Mutations of a minibinder against ribonuclease VapC

An aspartate stands out at the edge of the binding site on the bacterial ribonuclease VapC, placing a negative charge beside a largely hydrophobic helical surface. The binder is a 65-residue miniprotein. All structures here are computed, as is every judgment of whether a mutation strengthens, weakens or preserves binding; nothing is measured.

Target sequence: MIVLATNVISEMMRSEPHPAVLAWVAAQPRTTLYTTSINRAEILYGVAALPPGRRRDSFHTVVTAIFSEDFAGRVLPFGDAAAEHYARIVTTRRAAGTPIEGFDALIAATTVAEGFRIATRDVGGFAGCGLEVIDPWHAPAA

Starting binder sequence: DKYKKLFKQFTIIAKFLAYGYIESDGKSPIVKKMKKAFLEVYEEYKEKDPEKHKRMKIAYDIVTQ

Computed backbone of the complex, before any changes:
């Protein structure tokens, strides 16, 4: 089971996605791909920040369907089980002098609580969180 | 064609195409090539896999309108 971080989902949504990322995502069994409600919020924010109009509405329609259909039952909430992991992750990273960004800490804690891996371009951003980190830009497709 | 294989394996790839289509206003060379492959799979799946065809409809509506 693998959580797709925001930069992986965003890359797939570009008009010219990186070929390695496209190949890696396509090689994964559909039912093994997860995301979090924090990642969903980041993607939805990016659309909501666009100028009002048909173009924004079309983006919103696509994004809504991705999370409601393709990620149905696989959008992980930040829940009580992740709370202890959040506290440990933030304090461990602070003590090491490499503080983690707030939203990334929530994503990491949620992912750790499920025992899942994370796919992200920002390998350093999730280092030392107790996660196996996959970089789809440099990972083998198989 | 590798794009046809992608669309047959995952309906989410169709939605990624639709997003990229909106972003590029249909003008990206990669998006144009993927759109061509997608439309062939979409038509093929109308009878062969109605469940996947249904999941692809949002993408079809966007790239053809």
């Amino acid at each position: 089971m693998i959580v797709l971080a925001t930069n992986v989902i965003s890359e797939m949504m570009r008009s010219e996605p990186h070929p390695a990322v496209l190949a890696w995502v396509a090689a994964q069994p559909r039912t093994t791909l997860y995301t979090t409600s924090i990642n969903r919020a980041e993607i939805l924010y990016g659309v909501a920040a666009l100028p009002p109009g048909r173009r924004r509405d079309s983006f919103h329609t696509v994004v809504t369907a991705i999370f409601s259909e393709d990620f149905a039952g696989r959008v992980l909430p930040f829940g009580d089980a992740a709370a202890e992991h959040y506290a440990r992750i933030v304090t461990t990273r602070r003590a090491a002098g490499t503080p983690i960004e707030g939203f990334d800490a929530l994503i990491a804690a949620t992912t750790v609580a499920e025992g899942f891996r994370i796919a992200t371009r920002d390998v350093g951003g999730f280092a030392g969180c107790g996660l196996e980190v996959i970089d789809p830009w440099h990972a083998p497709a198989a | 064609d590798k794009y046809k294989k992608l669309f047959k394996q995952f309906t989410i790839i169709a939605k990624f195409l639709a997003y990229g289509y909106i972003e590029s206003d249909g003008k990206s060379p990669i998006v144009k090539k993927m759109k061509k492959a997608f439309l062939e799979v979409y038509e093929e799946y109308k009878e062969k896999d109605p469940e996947k065809h249904k999941r692809m409809k949002i993408a079809y509506d966007i790239v053809t309108q």

The binder's second helix supplies most of the starting interface. Its Thr11, Ile12 and Lys15 gather around that aspartate, target Asp70, while its Phe16, Tyr19 and Ile22 lie along a patch that includes target Met12, Met13, Phe59, Val62 and Ile66. Each candidate is made from, and compared with, the current lead, initially the starting design. All mutations are in the binder.

(1) For the Ile22Thr candidate, predicted affinity falls sharply relative to the current lead. Binder Ile22, in the second helix, rests against target Ser58 and Phe59, whereas the mutant cannot be placed on the target with confidence. Threonine is smaller and more polar, and probably covers the phenylalanine ring less well.

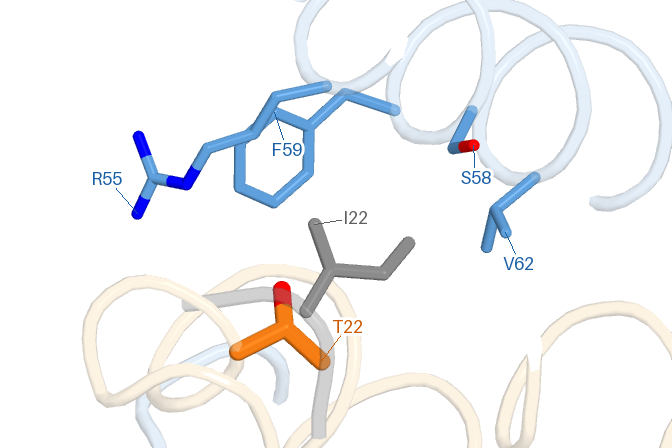
Ile22Thr near target Ser58 and Phe59, overlaid on the earlier design's pose, with the old side chain gray, the new one orange and target residues blue. The close-ups each come from a single predicted structure, whose polar contacts are dashed; some don't hold up in repeat predictions, and the text doesn't count them.

(2) After Arg55Gln, the binder is predicted to hold the target about as tightly as the current lead does. Binder Arg55, in the fourth helix, lies near the like charge of target Arg30, while the neutral glutamine only grazes target Glu69. The repulsion removed is apparently minor, and the starting design remains the lead.

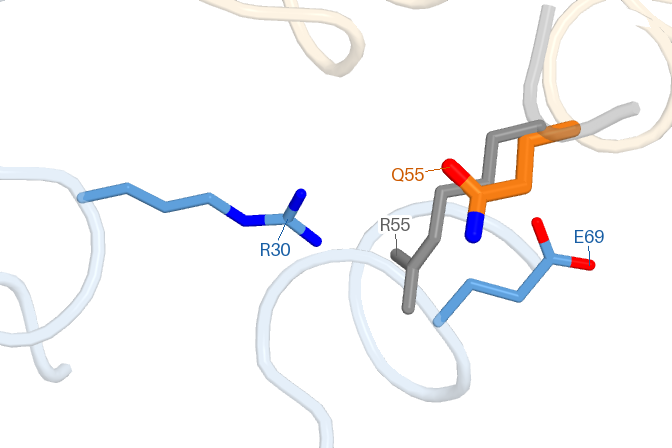
Binder mutation Arg55Gln with target Arg30 and Glu69.

(3) With the current lead as the baseline, Ala18Ile/Glu23Leu greatly lowers computed affinity. In the second helix, Ala18 just reaches target Val62, and Glu23 lies against target Phe59 and hydrogen-bonds to the backbone of target Ser15. No reliable pose emerges for the mutant. Isoleucine may crowd the interface and leucine cannot make that side-chain bond, but their effects are not separable.

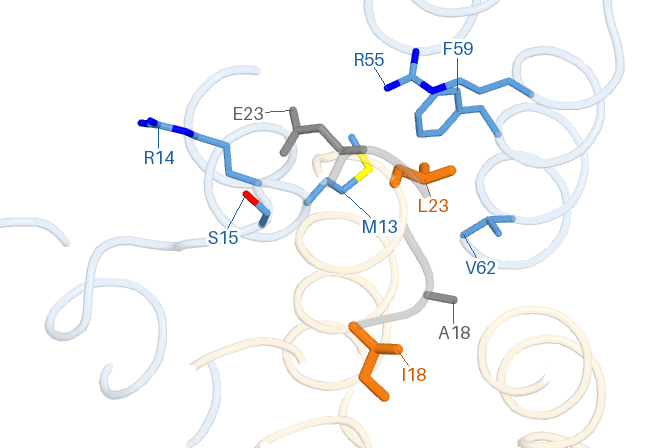
Ala18Ile/Glu23Leu overlaid on the earlier design's pose, with target Ser15, Phe59 and Val62.

(4) Were the binder to take on Ile22Gln, the expected result would be a loss of binding. The packing of isoleucine on target Ser58 and Phe59 gives way to an uncertain pose. Since both a short and a long polar replacement fare poorly, this position seems to need a hydrophobic side chain.

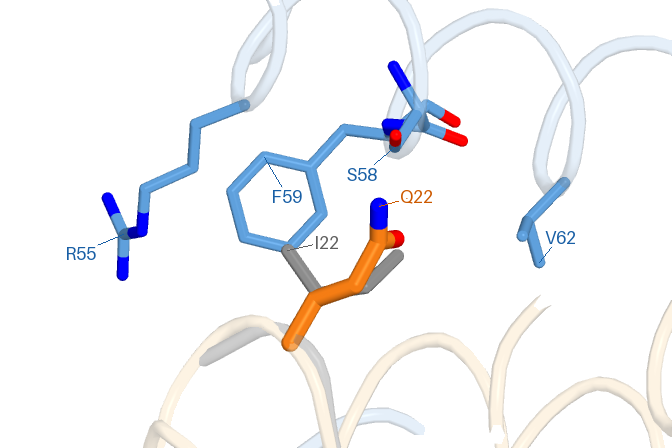
Ile22Gln overlaid on the earlier design's pose, beside target Ser58 and Phe59.

(5) The modelled effect of Lys15Leu/Gly20Ala is reduced engagement of the target. Binder Lys15 forms salt bridges with target Glu69 and Asp70 and lies along Ala65 and Ile66, while binder Gly20 skims target Met13, Arg14 and Ser15. The mutant's placement is unresolved. Losing the positive charge is a plausible cause, although the added methyl group at position 20 could also interfere.

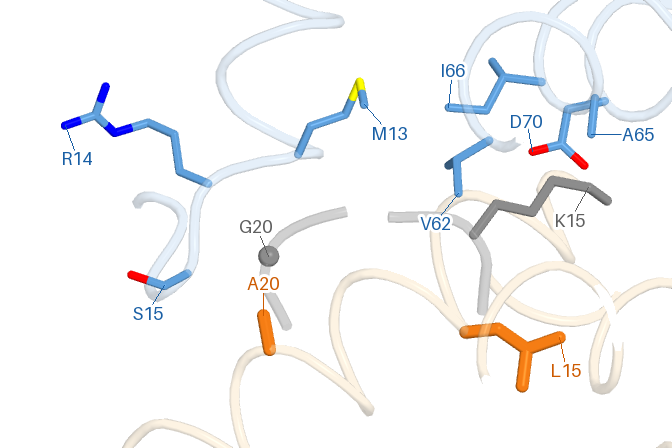
Lys15Leu/Gly20Ala with target Met13, Ser15, Ile66 and Asp70.

(6) For Phe10Tyr/Ala18Val, the model expects binding to fall steeply. Phe10, in the loop before the binder's second helix, contacts target Ala26 and Arg30, and Ala18 sits at the edge of target Val62. No dependable complex is obtained. Valine, like isoleucine, is β-branched and may fit poorly at position 18, but the tyrosine could equally be responsible.

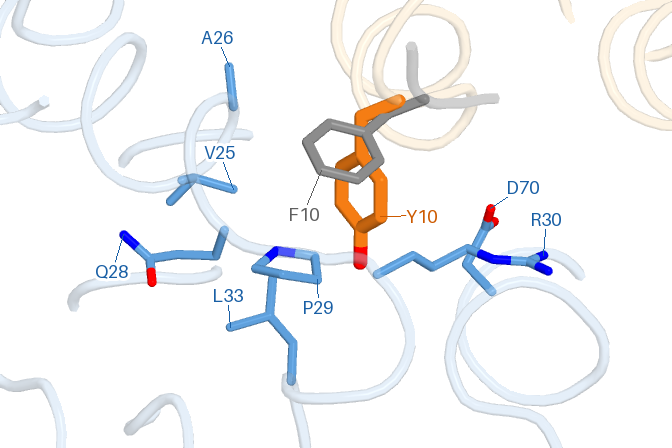
Phe10Tyr with target Ala26, Pro29 and Arg30.

(7) For the Ser24Gln candidate, predicted affinity drops below that of the current lead. Ser24, late in the binder's second helix, makes only glancing contact with target Ser15, and the mutant has no well-defined binding position. So slight an original contact does not explain the loss.

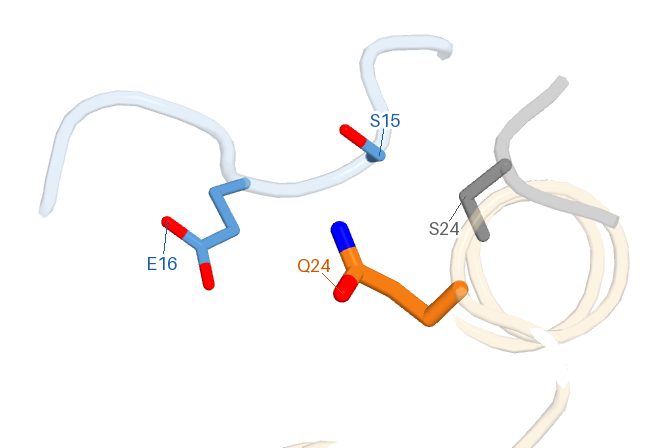
Ser24Gln beside target Ser15 and Glu16.

(8) After Lys15Glu, the binder is expected to hold the target more loosely than the current lead does. The lysine pairs with target Glu69 and Asp70, and with glutamate in its place the pose becomes uncertain. This mutation isolates position 15 and suggests that the acidic pair favors a positive partner over another carboxylate.

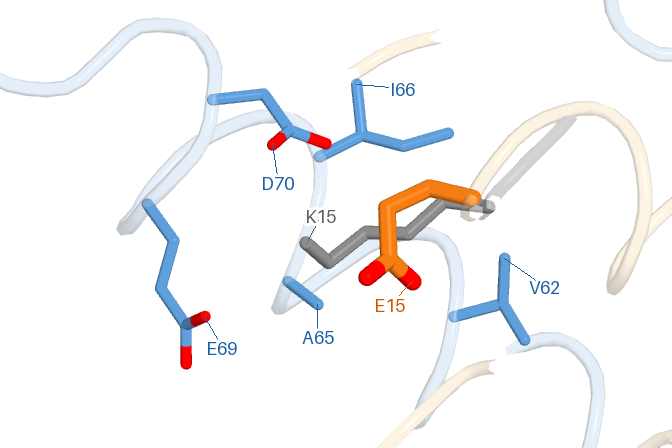
Lys15Glu with target Ile66, Glu69 and Asp70.

(9) Measured against the current lead in the model, Ile13Phe/Glu23Ala greatly raises predicted affinity. In the second helix, Ile13 scarcely reaches target Met12 and Leu22, whereas Phe13 packs against both and against Val25 and Ala26. Ala23 gives up the glutamate's bond to target Ser15, but keeps the contact with target Phe59 and a hydrogen bond from its own backbone to target Arg55. Fuller hydrophobic packing and removal of a charge beside an aromatic ring could each contribute. Both mutations are carried forward in the new lead.

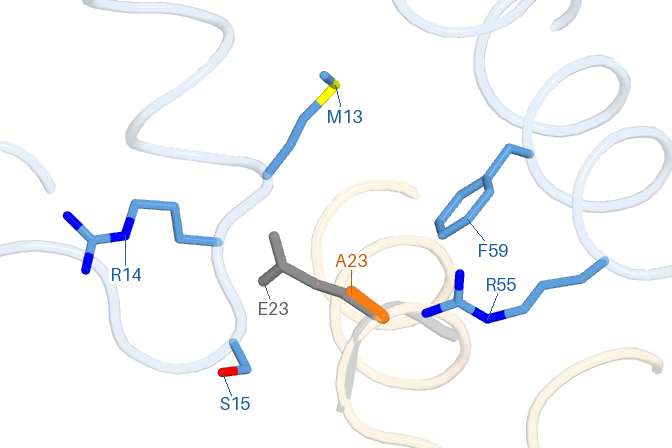
Glu23Ala with target Ser15, Arg55 and Phe59.

(10) Were the lead to take on Phe13Arg/Ser28Asn, the predicted result would be a large loss of binding. Arg13 only brushes target Met12, Pro17 and Leu22, and binder Thr11 and Ile12 lose their hydrogen bonds to target Asp70. Asn28, in the loop after the second helix, sits closer against target Ser15 than the serine does, and binder Phe10 gains contact with target Val25. A charge in the hydrophobic pocket is the likelier culprit, though it is not tested alone.

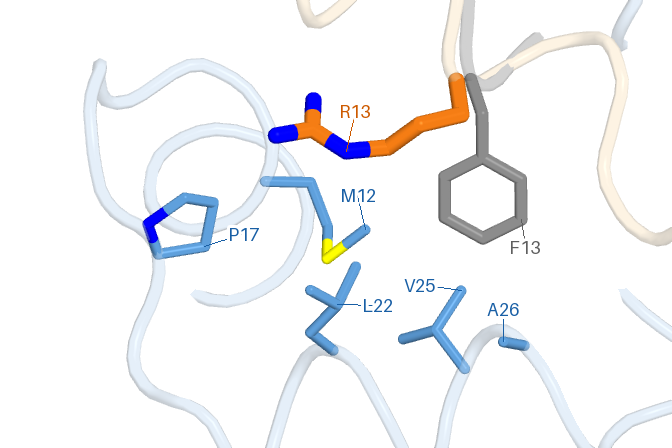
Phe13Arg with target Met12, Leu22, Val25 and Ala26.

(11) The computed effect of Lys15Glu/Ser28Thr is much weaker engagement of the target. Glu15 lies against target Val62, Ala65 and Ile66, but both salt bridges vanish and its carboxylate approaches that of target Asp70. Thr28, like the serine, has only marginal contact with target Ser15. Together with candidate 8, this points to the charge reversal.

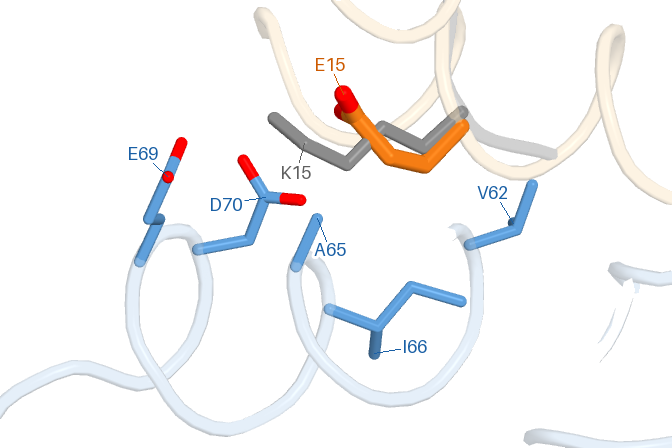
Lys15Glu with target Val62, Ala65, Ile66, Glu69 and Asp70.

(12) For Phe10Tyr/Tyr19Arg, the model expects binding to fall substantially. In the current lead, Phe10 lies on target Pro29 and Arg30; Tyr10 keeps the latter contact and hydrogen-bonds to the backbone of target Gln28 and Arg30. Arg19 retains target Met13 and Phe59 but loses the tyrosine's contacts with Val62 and Val63, and binder Ala23 leaves Phe59. Poorer coverage of the hydrophobic patch may outweigh the new bonds, although Tyr10 also appears in the weakened candidate 6.

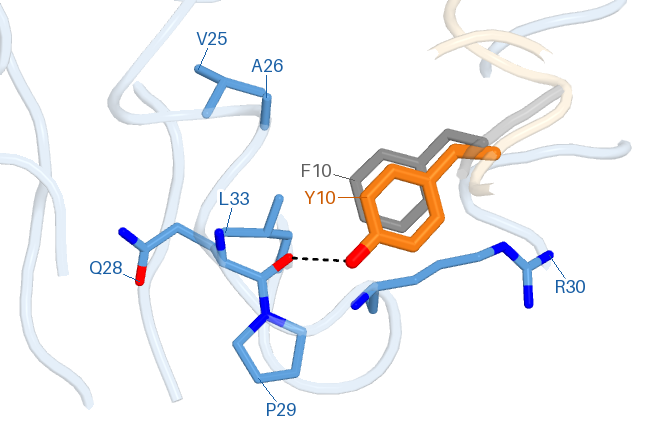
Phe10Tyr with target Gln28, Pro29 and Arg30.

(13) For the Phe16Leu candidate, predicted affinity declines relative to the current lead. Phe16, midway along the binder's second helix, spans target Met12, Met13 and Ile66, while leucine reaches only the methionines. The larger ring appears necessary to bridge the patch.

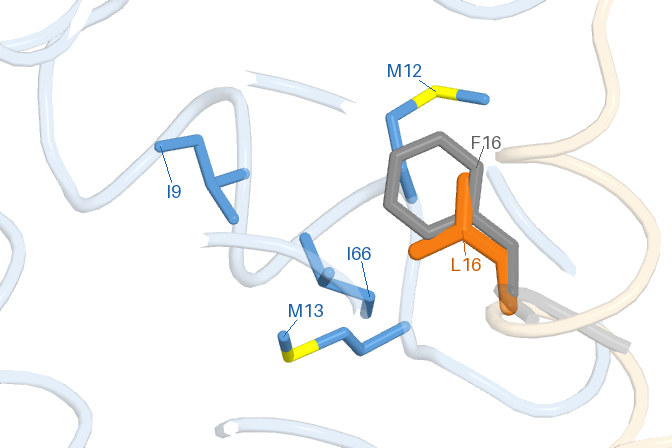
Phe16Leu with target Met12, Met13 and Ile66.

(14) After Phe13Leu, the modelled grip on the target is about as tight as the current lead's. Of the phenylalanine's four target partners, leucine keeps only Leu22, and the hydrogen bonds from binder Thr11 and Ile12 to target Asp70 disappear. Binder Phe10, however, moves from target Arg30 onto Val25 and Leu33, which may compensate. An aromatic ring at position 13 thus seems optional, and the lead keeps Phe13.

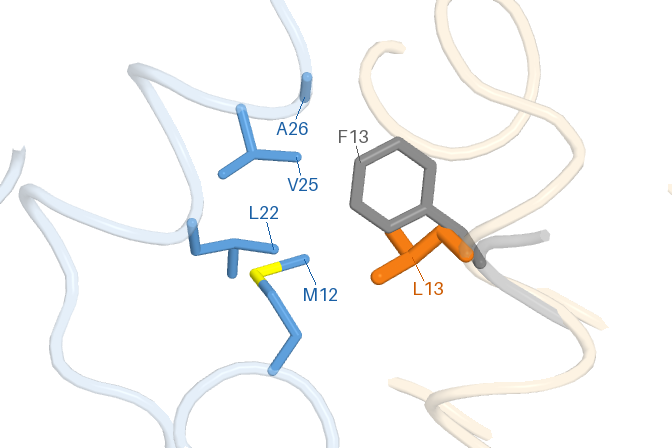
Phe13Leu with target Met12, Leu22, Val25 and Ala26.

(15) Taking the current lead as the baseline, Phe13Val/Phe16Ile lowers computed affinity by a wide margin. Val13 makes no lasting target contact, and Ile16 retains only target Met12, losing Met13 and Ile66. Binder Leu6 and Ile58 gain contacts with target Ala26 and Thr61, respectively, but these seem insufficient to offset shrinking two neighboring hydrophobic anchors.

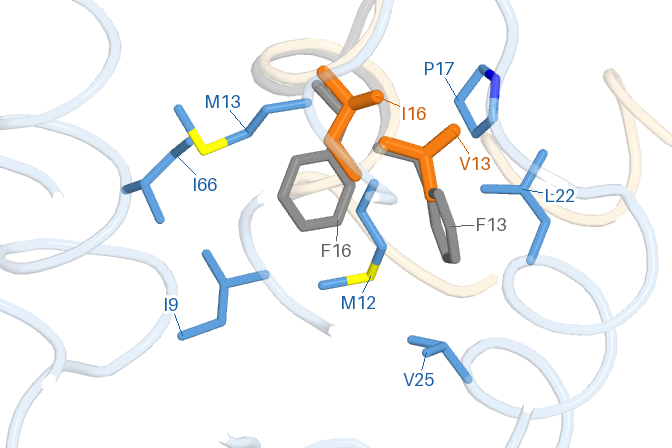
Phe13Val/Phe16Ile with target Met12, Met13, Leu22 and Ile66.

(16) Were the binder to adopt Val31Ala, no appreciable change in binding would be expected. Val31, in the third helix, rests on target Ser15, which alanine hardly reaches. A backbone-to-backbone hydrogen bond appears between binder Gly20 and target Met13. The valine contact looks dispensable, but the mutation is not carried forward.

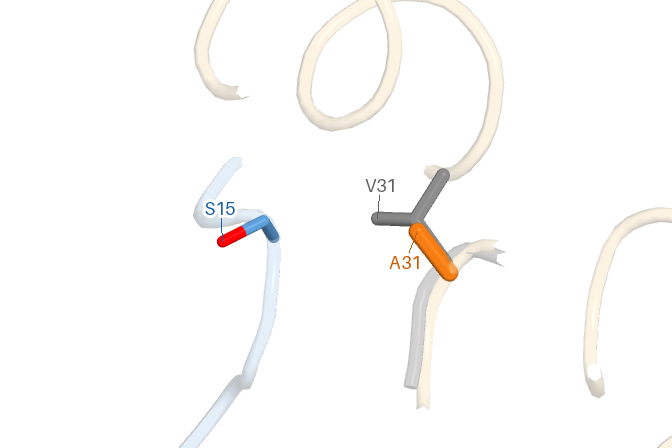
Val31Ala beside target Ser15.

(17) The predicted effect of Ser24Lys/Arg55Met is greatly reduced engagement of the target. In the current lead, binder Ser24 and Arg55 merely skim target Ser15 and Glu69, respectively, yet the mutant yields no trustworthy pose. These contacts do not account for the drop, although candidates 2 and 7 cast more suspicion on the longer side chain at position 24.

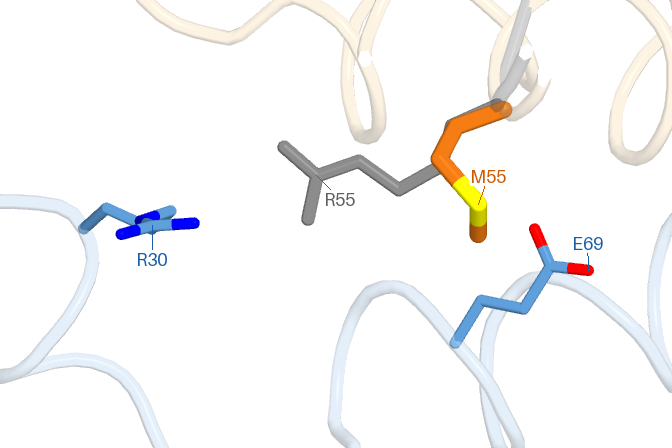
Binder mutation Arg55Met overlaid on the earlier design's pose, with target Arg30 and Glu69.

(18) For Phe10Asn, the model expects binding to rise markedly. Asn10 keeps the phenylalanine's contact with target Arg30 and loses that with Pro29, so the contacts alone do not explain the gain. A small polar residue may better suit this loop beside a charged side chain, and asparagine often stabilizes the start of a helix. This candidate becomes the lead.

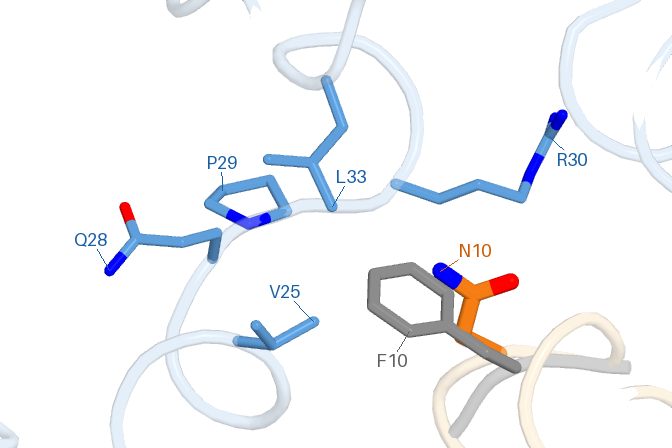
Phe10Asn with target Gln28, Pro29 and Arg30.

The best design overall carries Phe10Asn/Ile13Phe/Glu23Ala. Its interface is modelled with confidence, and it is predicted to bind far better than the starting design.

Final binder sequence: DKYKKLFKQNTIFAKFLAYGYIASDGKSPIVKKMKKAFLEVYEEYKEKDPEKHKRMKIAYDIVTQ

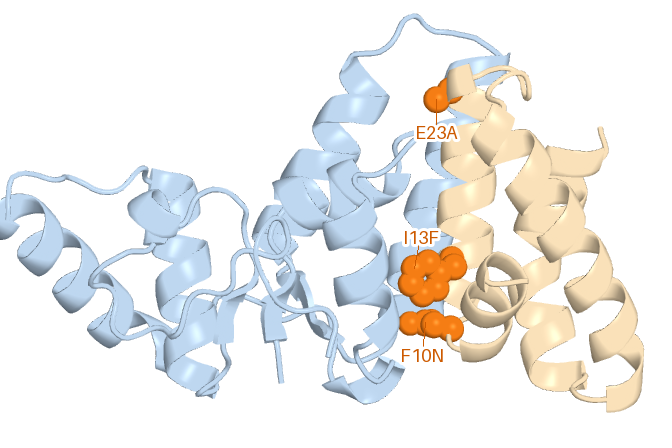
The final complex, with the target pale blue, the binder pale orange and the side chains that differ from the start as orange spheres.

For this target, the predictions favor a helix with a sizeable hydrophobic face. Binder position 13 suits phenylalanine or leucine near target Leu22, and position 16 favors phenylalanine across target Met12, Met13 and Ile66. Tyr19 covers target Met13, Phe59, Val62 and Val63, and Ile22, with Ala23 beside it, completes the packing on Phe59. At the acidic edge, the predictions favor Lys15 opposite target Glu69 and Asp70; binder Thr11 and Ile12 add hydrogen bonds to Asp70, though one candidate holds level without them. Asparagine is preferred to phenylalanine at position 10, while binder positions 31 and 55 tolerate alanine and glutamine, respectively.

The predictions argue against a negative charge at binder position 15, leucine at 16, polar residues at 22 and a long side chain at 24. Arginine at 13 or 19, valine at 13 and β-branched residues at 18 also look unfavorable, although that evidence comes only from paired mutations.